# Fitting a minibinder to a NUDIX protein

The binder covers a stretch of exposed beta strands on its target, a NUDIX domain-containing protein from the Terrabacteria group. Tyrosine and leucine side chains lie among several arginines here, with a helix on one side and the chain's C-terminal end on the other.

Target sequence: MPRVRKVYGYVTWRDRLLVFRQPDSPEAGVQVPGGTVEPGERLTAAVLRETREETGLDALVLRGYLGLREQDMRAWGAARVDRRHFYHLSLESRAPERWRHLEQHRSDGEPDPIAFELFWVRLPDAVPPLIAGMDALLRALP

Starting binder, 63 residues: MTIKEKEEVLKLAKKLYKKYGADDLRIVIEILEELDEEDLELAKRPPKGRAIREILDTVEKYE

In silico complex, binder last:
């Protein structure tokens, strides 16, 4: 199976972690920002780009590199292994407790944006199960 | 971890991988090959050097 380079951002504000769901597709589960590293793209650039695209947040600061985990994606219908680099980011501005953001950079080529609903969950005990092992390095957060 | 230290650990990890073929050594090699200088600085952040410590612990296990 091919290995695909992914980045994921654990965005924190105070004692909370930013997560999101797709209200129109609940089977997509609860997620953290992330996505595929583009050819020639630096890992830090990728995690900032994906996080901005998926959340609409601007005042993001890279705080740390947390590690790499491989995730076999066959249980989620993809014949690949995700090579996931995890980063800690902090939000340096105020954000609402909950908001919607339209994801306009759809990987499936469809023209219509996908709605993401973003919200904060208290670390560590209030984080719901995250889909496809996206919670793999939460314990590496400071 | 400096760039020089990364290169030294990478060389040792490749030597050990050639001998043992362990999957966790492969992962260490791939991490070290993908991290640039900015990533290495970010890896020093709290919890202090955890990603770096995992790398070094993996290599030391086979040495």
């Amino acid at each position: 199976m091919p290995r695909v380079r992914k980045v994921y951002g654990y965005v924190t504000w105070r004692d909370r972690l930013l997560v999101f769901r797709q209200p129109d597709s609940p089977e997509a589960g609860v997620q953290v920002p992330g996505g595929t590293v583009e050819p020639g793209e630096r890992l830090t650039a990728a995690v900032l780009r994906e996080t901005r695209e998926e959340t609409g947040l601007d005042a993001l600061v890279l705080r740390g590199y947390l590690g790499l985990r491989e995730q076999d994606m066959r249980a989620w219908g993809a014949a690949r292994v995700d090579r996931r680099h995890f980063y800690h980011l902090s939000l340096e501005s105020r954000a609402p407790e909950r908001w919607r953001h339209l994801e306009q950079h759809r990987s499936d080529g469809e023209p219509d944006p996908i709605a993401f609903e973003l919200f904060w969950v208290r670390l560590p005990d209030a984080v719901p199960p995250l889909i496809a092992g996206m919670d793999a390095l939460l314990r590496a957060l400071p | 971890m400096t760039i020089k230290e990364k290169e030294e650990v990478l060389k040792l990890a490749k030597k050990l991988y050639k001998k043992y073929g362990a999957d966790d050594l492969r992962i260490v090699i791939e991490i070290l090959e993908e991290l640039d200088e900015e990533d290495l600085e970010l890896a020093k952040r709290p919890p202090k050097g955890r990603a770096i410590r995992e790398i070094l612990d993996t290599v030391e296990k086979y040495e």

All structures and binding outcomes below come from computation, and none has been measured. Each trial mutates the running best, which is initially the starting binder.

## Trial 1

The binder's E34, in helix 2, forms a salt bridge with target R83 and hydrogen-bonds to H85. Its E38, in helix 3, pairs with target R42 and hydrogen-bonds to T44. How does a variant with E to Q at position 34 and E to M at position 38 fare?

Result: It is predicted to fare far worse, and no reliable bound arrangement emerges. Removing two negative charges that face arginines is a plausible cause, though their effects cannot be separated.

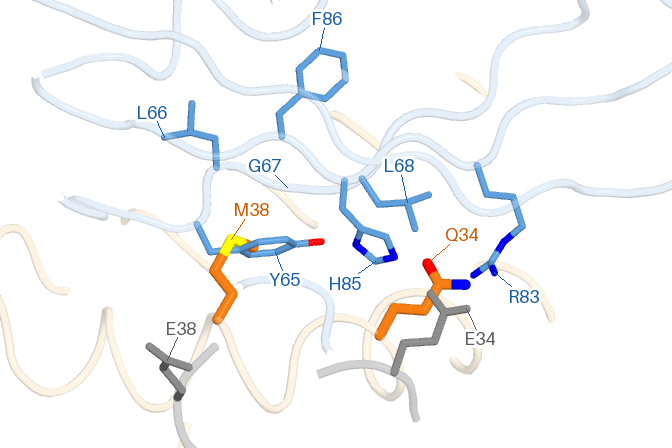
E to Q at 34 and E to M at 38, overlaid on the earlier pose near target R83 and H85, with old side chains gray, new ones orange and target residues blue. These views use one predicted model apiece and draw its polar contacts as dashes; a bond that most other predictions lack is treated as absent in the text.

## Trial 2

The binder's D39, in helix 3, hydrogen-bonds to target Y87. Does D to E at position 39, together with E to F at position 34, the partner of target R83 and H85, affect binding?

Result: It seems to: predicted binding weakens sharply. Binder F34 rests against target R5 and L43, and E39 against T44. The original polar links at both positions are gone, as is binder E38's hydrogen bond to T44, and the new packing apparently cannot compensate.

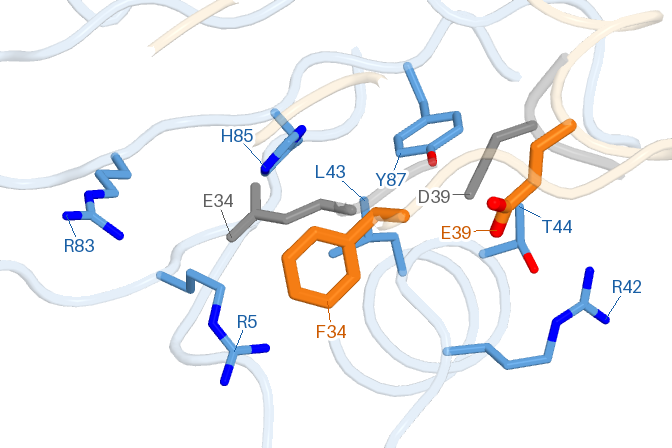
E to F at 34 and D to E at 39, with target R5, L43, T44, R83, H85 and Y87.

## Trial 3

Binder D39 bonds to target Y87, while binder R50, in helix 4, lies against target A140. Suppose the budget covers only improvements. Does D to F at position 39 with R to Y at position 50 qualify?

Result: It doesn't; predicted binding drops steeply, and the binder's placement becomes uncertain. Phenylalanine cannot replace aspartate's hydrogen bond, which may matter, but this pair isolates neither mutation.

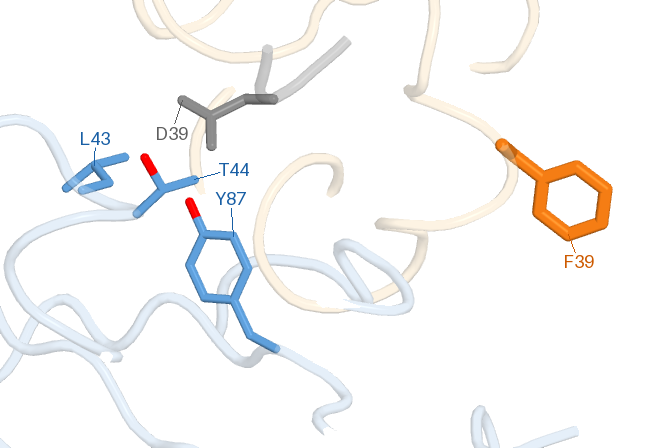
D to F at 39, overlaid on the earlier pose beside target L43, T44 and Y87.

## Trial 4

Binder I27, in helix 2, grazes target L68 and E70. Binder L42, in helix 3, nestles against target L62, R63, G64, Y65 and Y87, and shares a backbone hydrogen bond with Y65. How does I to V at position 27 with L to V at position 42 compare?

Result: It fares much worse in the prediction. Binder V27 remains peripheral, while V42 loses R63, Y87 and the backbone bond. Valine may be too short for this site, although the mutation at 27 could contribute.

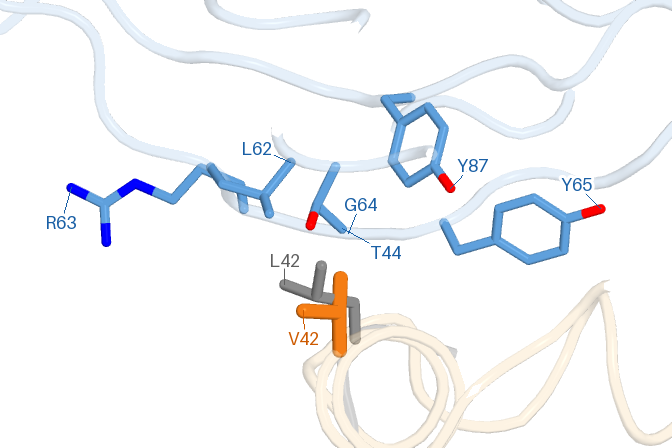
L to V at 42, with target L62, R63, G64, Y65 and Y87.

## Trial 5

The same binder leucine, beside target Y65 and Y87, undergoes L to F at position 42. E to G at position 34 changes the partner of target R83 and H85. Is binding affected?

Result: It seems so: modelled binding is far weaker. Binder G34 only brushes target L43. F42 keeps the backbone bond and reaches target T44, but no longer packs against either tyrosine. A poorer fit, the lost salt bridge and glycine's low helix propensity could all contribute.

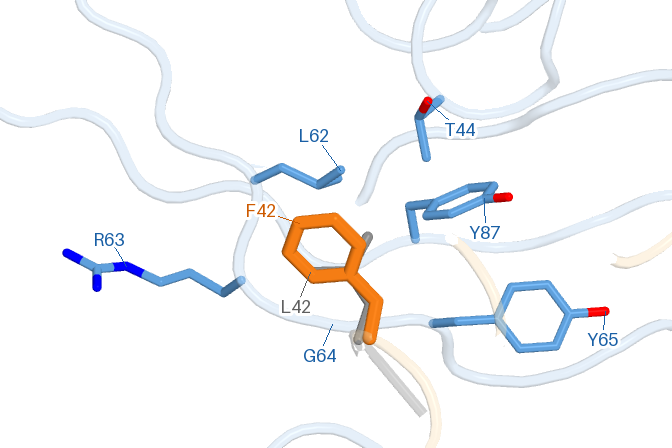
L to F at 42, with target T44, L62, R63, G64, Y65 and Y87.

## Trial 6

Binder E30, in helix 2, pairs with target R83 but sits near the like-charged E70. Binder R50 touches target A140. Does E to Y at position 30 with R to Y at position 50 qualify as an improvement?

Result: It qualifies; predicted binding goes up, and this becomes the running best. Binder Y30 lies against target R3 and R83 and hydrogen-bonds to both, while Y50 keeps the A140 contact. Binder I27 also settles against target L68. Better packing or less charge repulsion may help, but neither tyrosine can claim the credit alone.

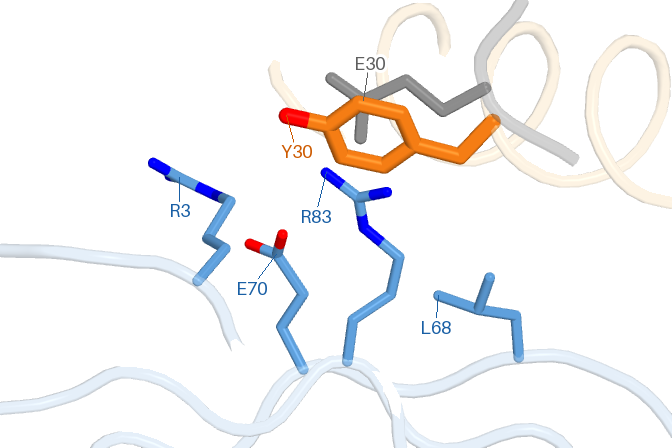
E to Y at 30, with target R3, L68, E70 and R83.

## Trial 7

Binder P46, in the loop after helix 3, has no persistent contact with the target. How does P to A at position 46 fare?

Result: It is predicted to fare better and is carried forward. Binder A46 only skims target R63, G64 and Y65, but binder Y50 now packs against target L137. Releasing proline's backbone constraint may let the loop and helix 4 settle more favorably.

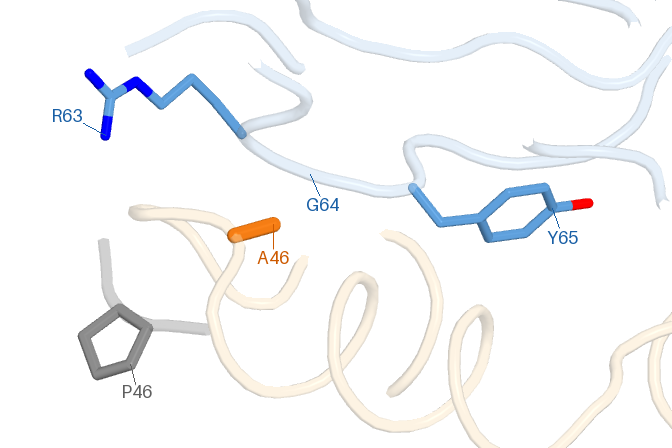
P to A at 46 near target R63, G64 and Y65, with the old binder overlaid on the new pose.

## Trial 8

Binder I31, in helix 2, rests on target L68. Does I to Q at position 31 affect binding?

Result: It seems to: predicted binding weakens greatly. Q31 still touches L68, and binder R45 gains a hydrogen bond to the backbone of target R63. However, binder Y30 loses its packing on target R3 and its bond to R83. Glutamine may unsettle the neighboring tyrosine, so the cost could depend on that neighbor.

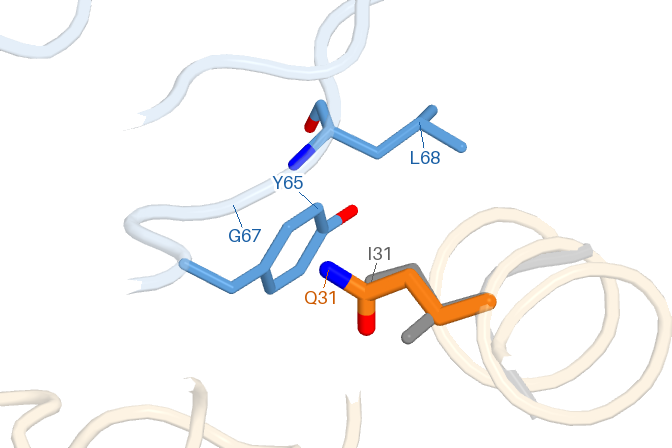
I to Q at 31, with target Y65, G67 and L68.

## Trial 9

Binder L12, in helix 1, makes no lasting target contact, while I31 meets target L68. Does L to I at position 12 with I to Q at position 31 earn a place in the budget?

Result: It doesn't; computed binding falls a long way. Binder I12 stays out of the interface. Q31 keeps L68 and hydrogen-bonds to target Y65, but binder Y50 loses target L137, R139 and A140. The new bond apparently does not offset the disturbance elsewhere.

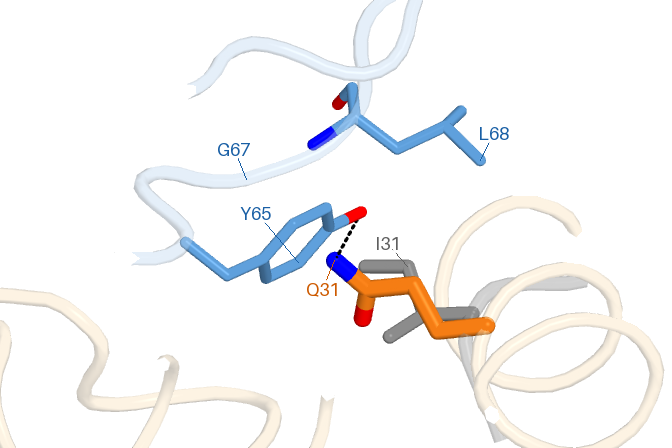
I to Q at 31, with target Y65, G67 and L68.

## Trial 10

Binder Y30 bonds to target R3 and R83, and binder E38 to target R42 and T44. How does Y to W at position 30 with E to Y at position 38 fare?

Result: It is predicted to fare far worse, with no dependable docking position. Tryptophan lacks tyrosine's hydroxyl, and tyrosine lacks glutamate's charge. Either loss, or the added bulk, could be responsible.

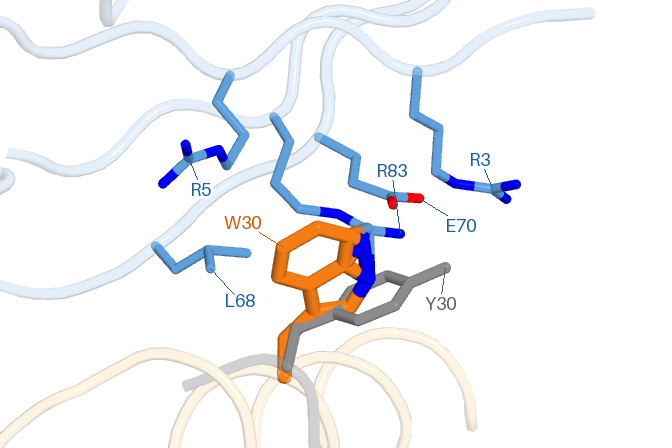
Y to W at 30, with target R3, R5, L68, E70 and R83.

## Trial 11

Binder L35, in the loop between helices 2 and 3, leans on target Y65. Binder R45, in helix 3, lightly touches target R63. Does L to F at position 35 with R to Y at position 45 change binding?

Result: It seems to: expected binding is much weaker. Both rings keep the old partners, yet binder Y30 loses its bond to target R83, and binder Y50 leaves target L137. The rings may shift the binder, but their own contacts do not explain the drop.

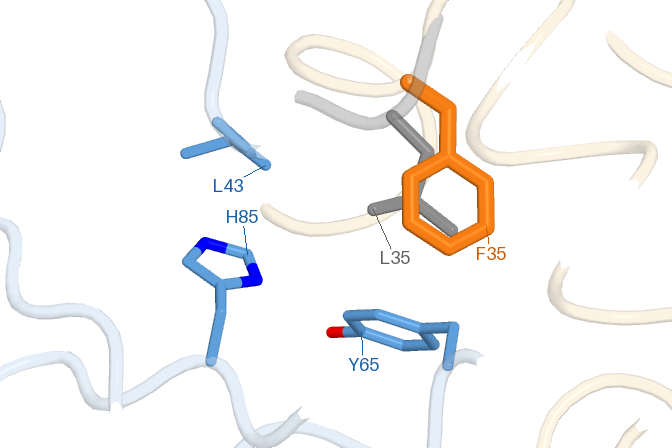
L to F at 35, with target L43, Y65 and H85.

## Trial 12

Binder E34 engages target R83 and H85, and binder E38 engages target R42 and T44. Does E to L at position 34 with E to Y at position 38 qualify as an improvement?

Result: It doesn't; predicted binding plunges, and no trustworthy complex forms. As in trial 1, both acids are gone, which suggests that this part of the target needs at least one of them.

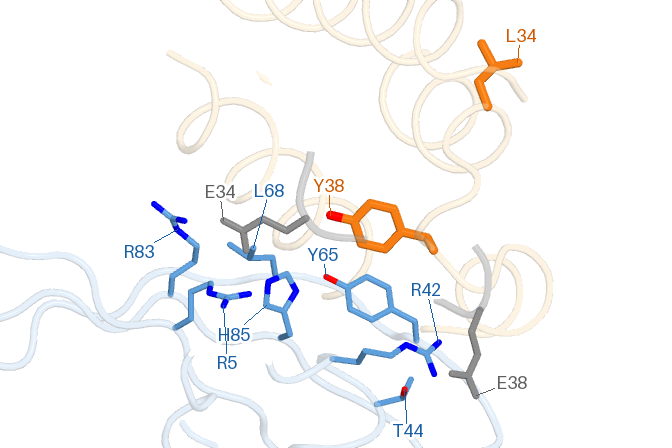
E to L at 34 and E to Y at 38, overlaid on the earlier pose near target R42, T44, R83 and H85.

## Trial 13

Binder Y30 contacts target R3 and R83, and binder I31 sits on target L68. How does Y to E at position 30 with I to Q at position 31 fare?

Result: It fares better in the prediction and becomes the running best. Binder E30 regains its salt bridge to R83, despite nearby target E70. Q31 keeps L68 and hydrogen-bonds to target Y65. Binder E34 now touches target R5, and binder K48 touches target A140.

This variant differs from that of trial 8 only at position 30, so Q31 is predicted to do much better beside glutamate than beside tyrosine. Whether Q31 beats isoleucine in this setting is untested.

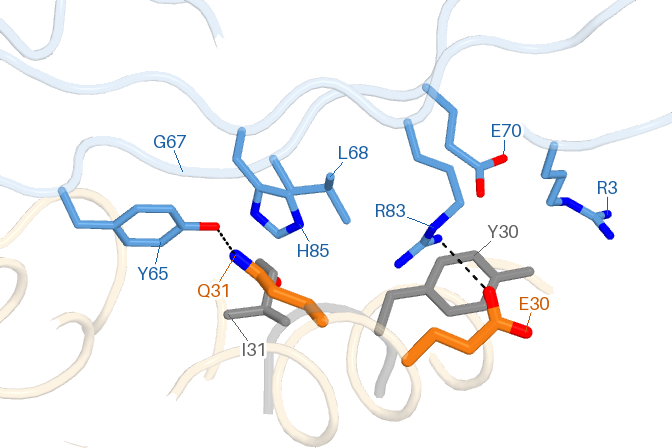
Y to E at 30 and I to Q at 31, with target R3, Y65, L68, E70 and R83.

## Trial 14

Binder Q31 contacts target Y65 and L68. Binder K48, in the loop before helix 4, hydrogen-bonds to the backbone of target R139 and L141 and lies along A140, L141 and P142. Does Q to K at position 31 with K to V at position 48 affect binding?

Result: It seems to: predicted binding weakens severely. Binder K31 keeps L68 but loses the Y65 bond, and V48 has no stable target contact. Losing the hold on the target's tail is one likely cost, and adding positive charge to an arginine-rich face may be another.

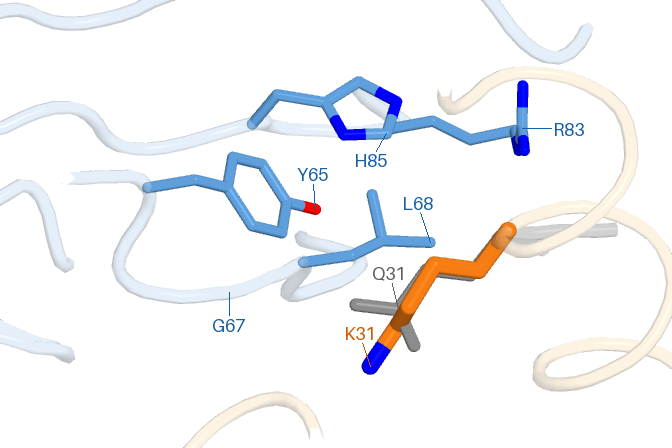
Q to K at 31, with target Y65, G67, L68, R83 and H85.

## Trial 15

Binder D36, in the loop between helices 2 and 3, forms a salt bridge with target R42. Is D to E at position 36 worth the budget?

Result: It isn't; modelled binding goes far down. The salt bridge survives, and small contacts come and go elsewhere without explaining the loss. The shorter aspartate may better support the turn into helix 3.

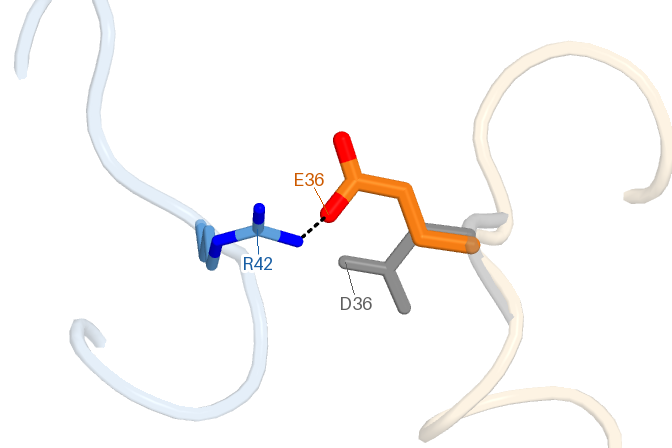
D to E at 36, with target R42.

## Trial 16

Binder E34 pairs with target R83, hydrogen-bonds to H85 and touches R5. How does E to D at position 34 fare?

Result: It is predicted to fare about equally, so the running best stands. Binder D34 keeps the links to R83 and H85 and adds a salt bridge to R5. Charge seems to matter more than length here.

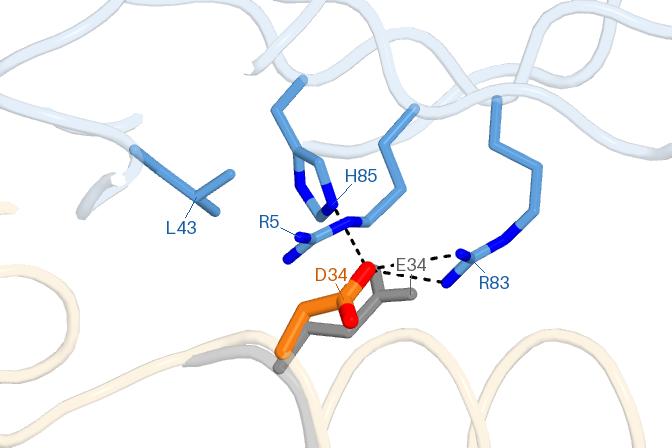
E to D at 34, with target R5, L43, R83 and H85.

## What this target wants

The overall best is the design from trial 13, predicted to bind far better than the start through a confidently modelled interface. It carries I to Q at position 31, P to A at position 46 and R to Y at position 50, with position 30 back at glutamate.

Final binder: MTIKEKEEVLKLAKKLYKKYGADDLRIVIEQLEELDEEDLELAKRAPKGYAIREILDTVEKYE

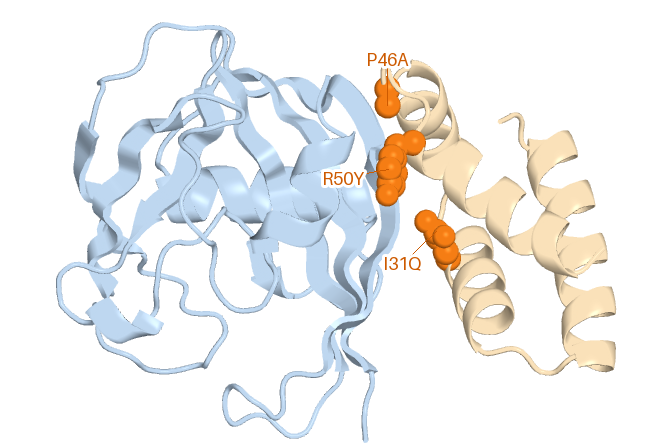
The whole final complex, with the target pale blue, the binder pale orange and side chains that differ from the start as orange spheres.

The predictions favor acids facing the target's arginines: binder E30 and either E or D at 34 for R83, and D36 and E38 for R42. Binder D39 supplies a hydrogen bond to target Y87. At the center, they favor leucine at binder position 42, against target residues 62 to 65 and Y87, with L35 and Q31 meeting Y65. Near the target's tail, they favor alanine over proline at 46, lysine at 48 for backbone hydrogen bonds, and tyrosine at 50 against L137, R139 and A140.

They argue against Q31 beside Y30 and against lengthening D36. They also disfavor neutralizing 34 or 38, replacing D39, resizing L42, or putting rings at 35 and 45, though these warnings rest on paired mutations whose separate costs are unknown.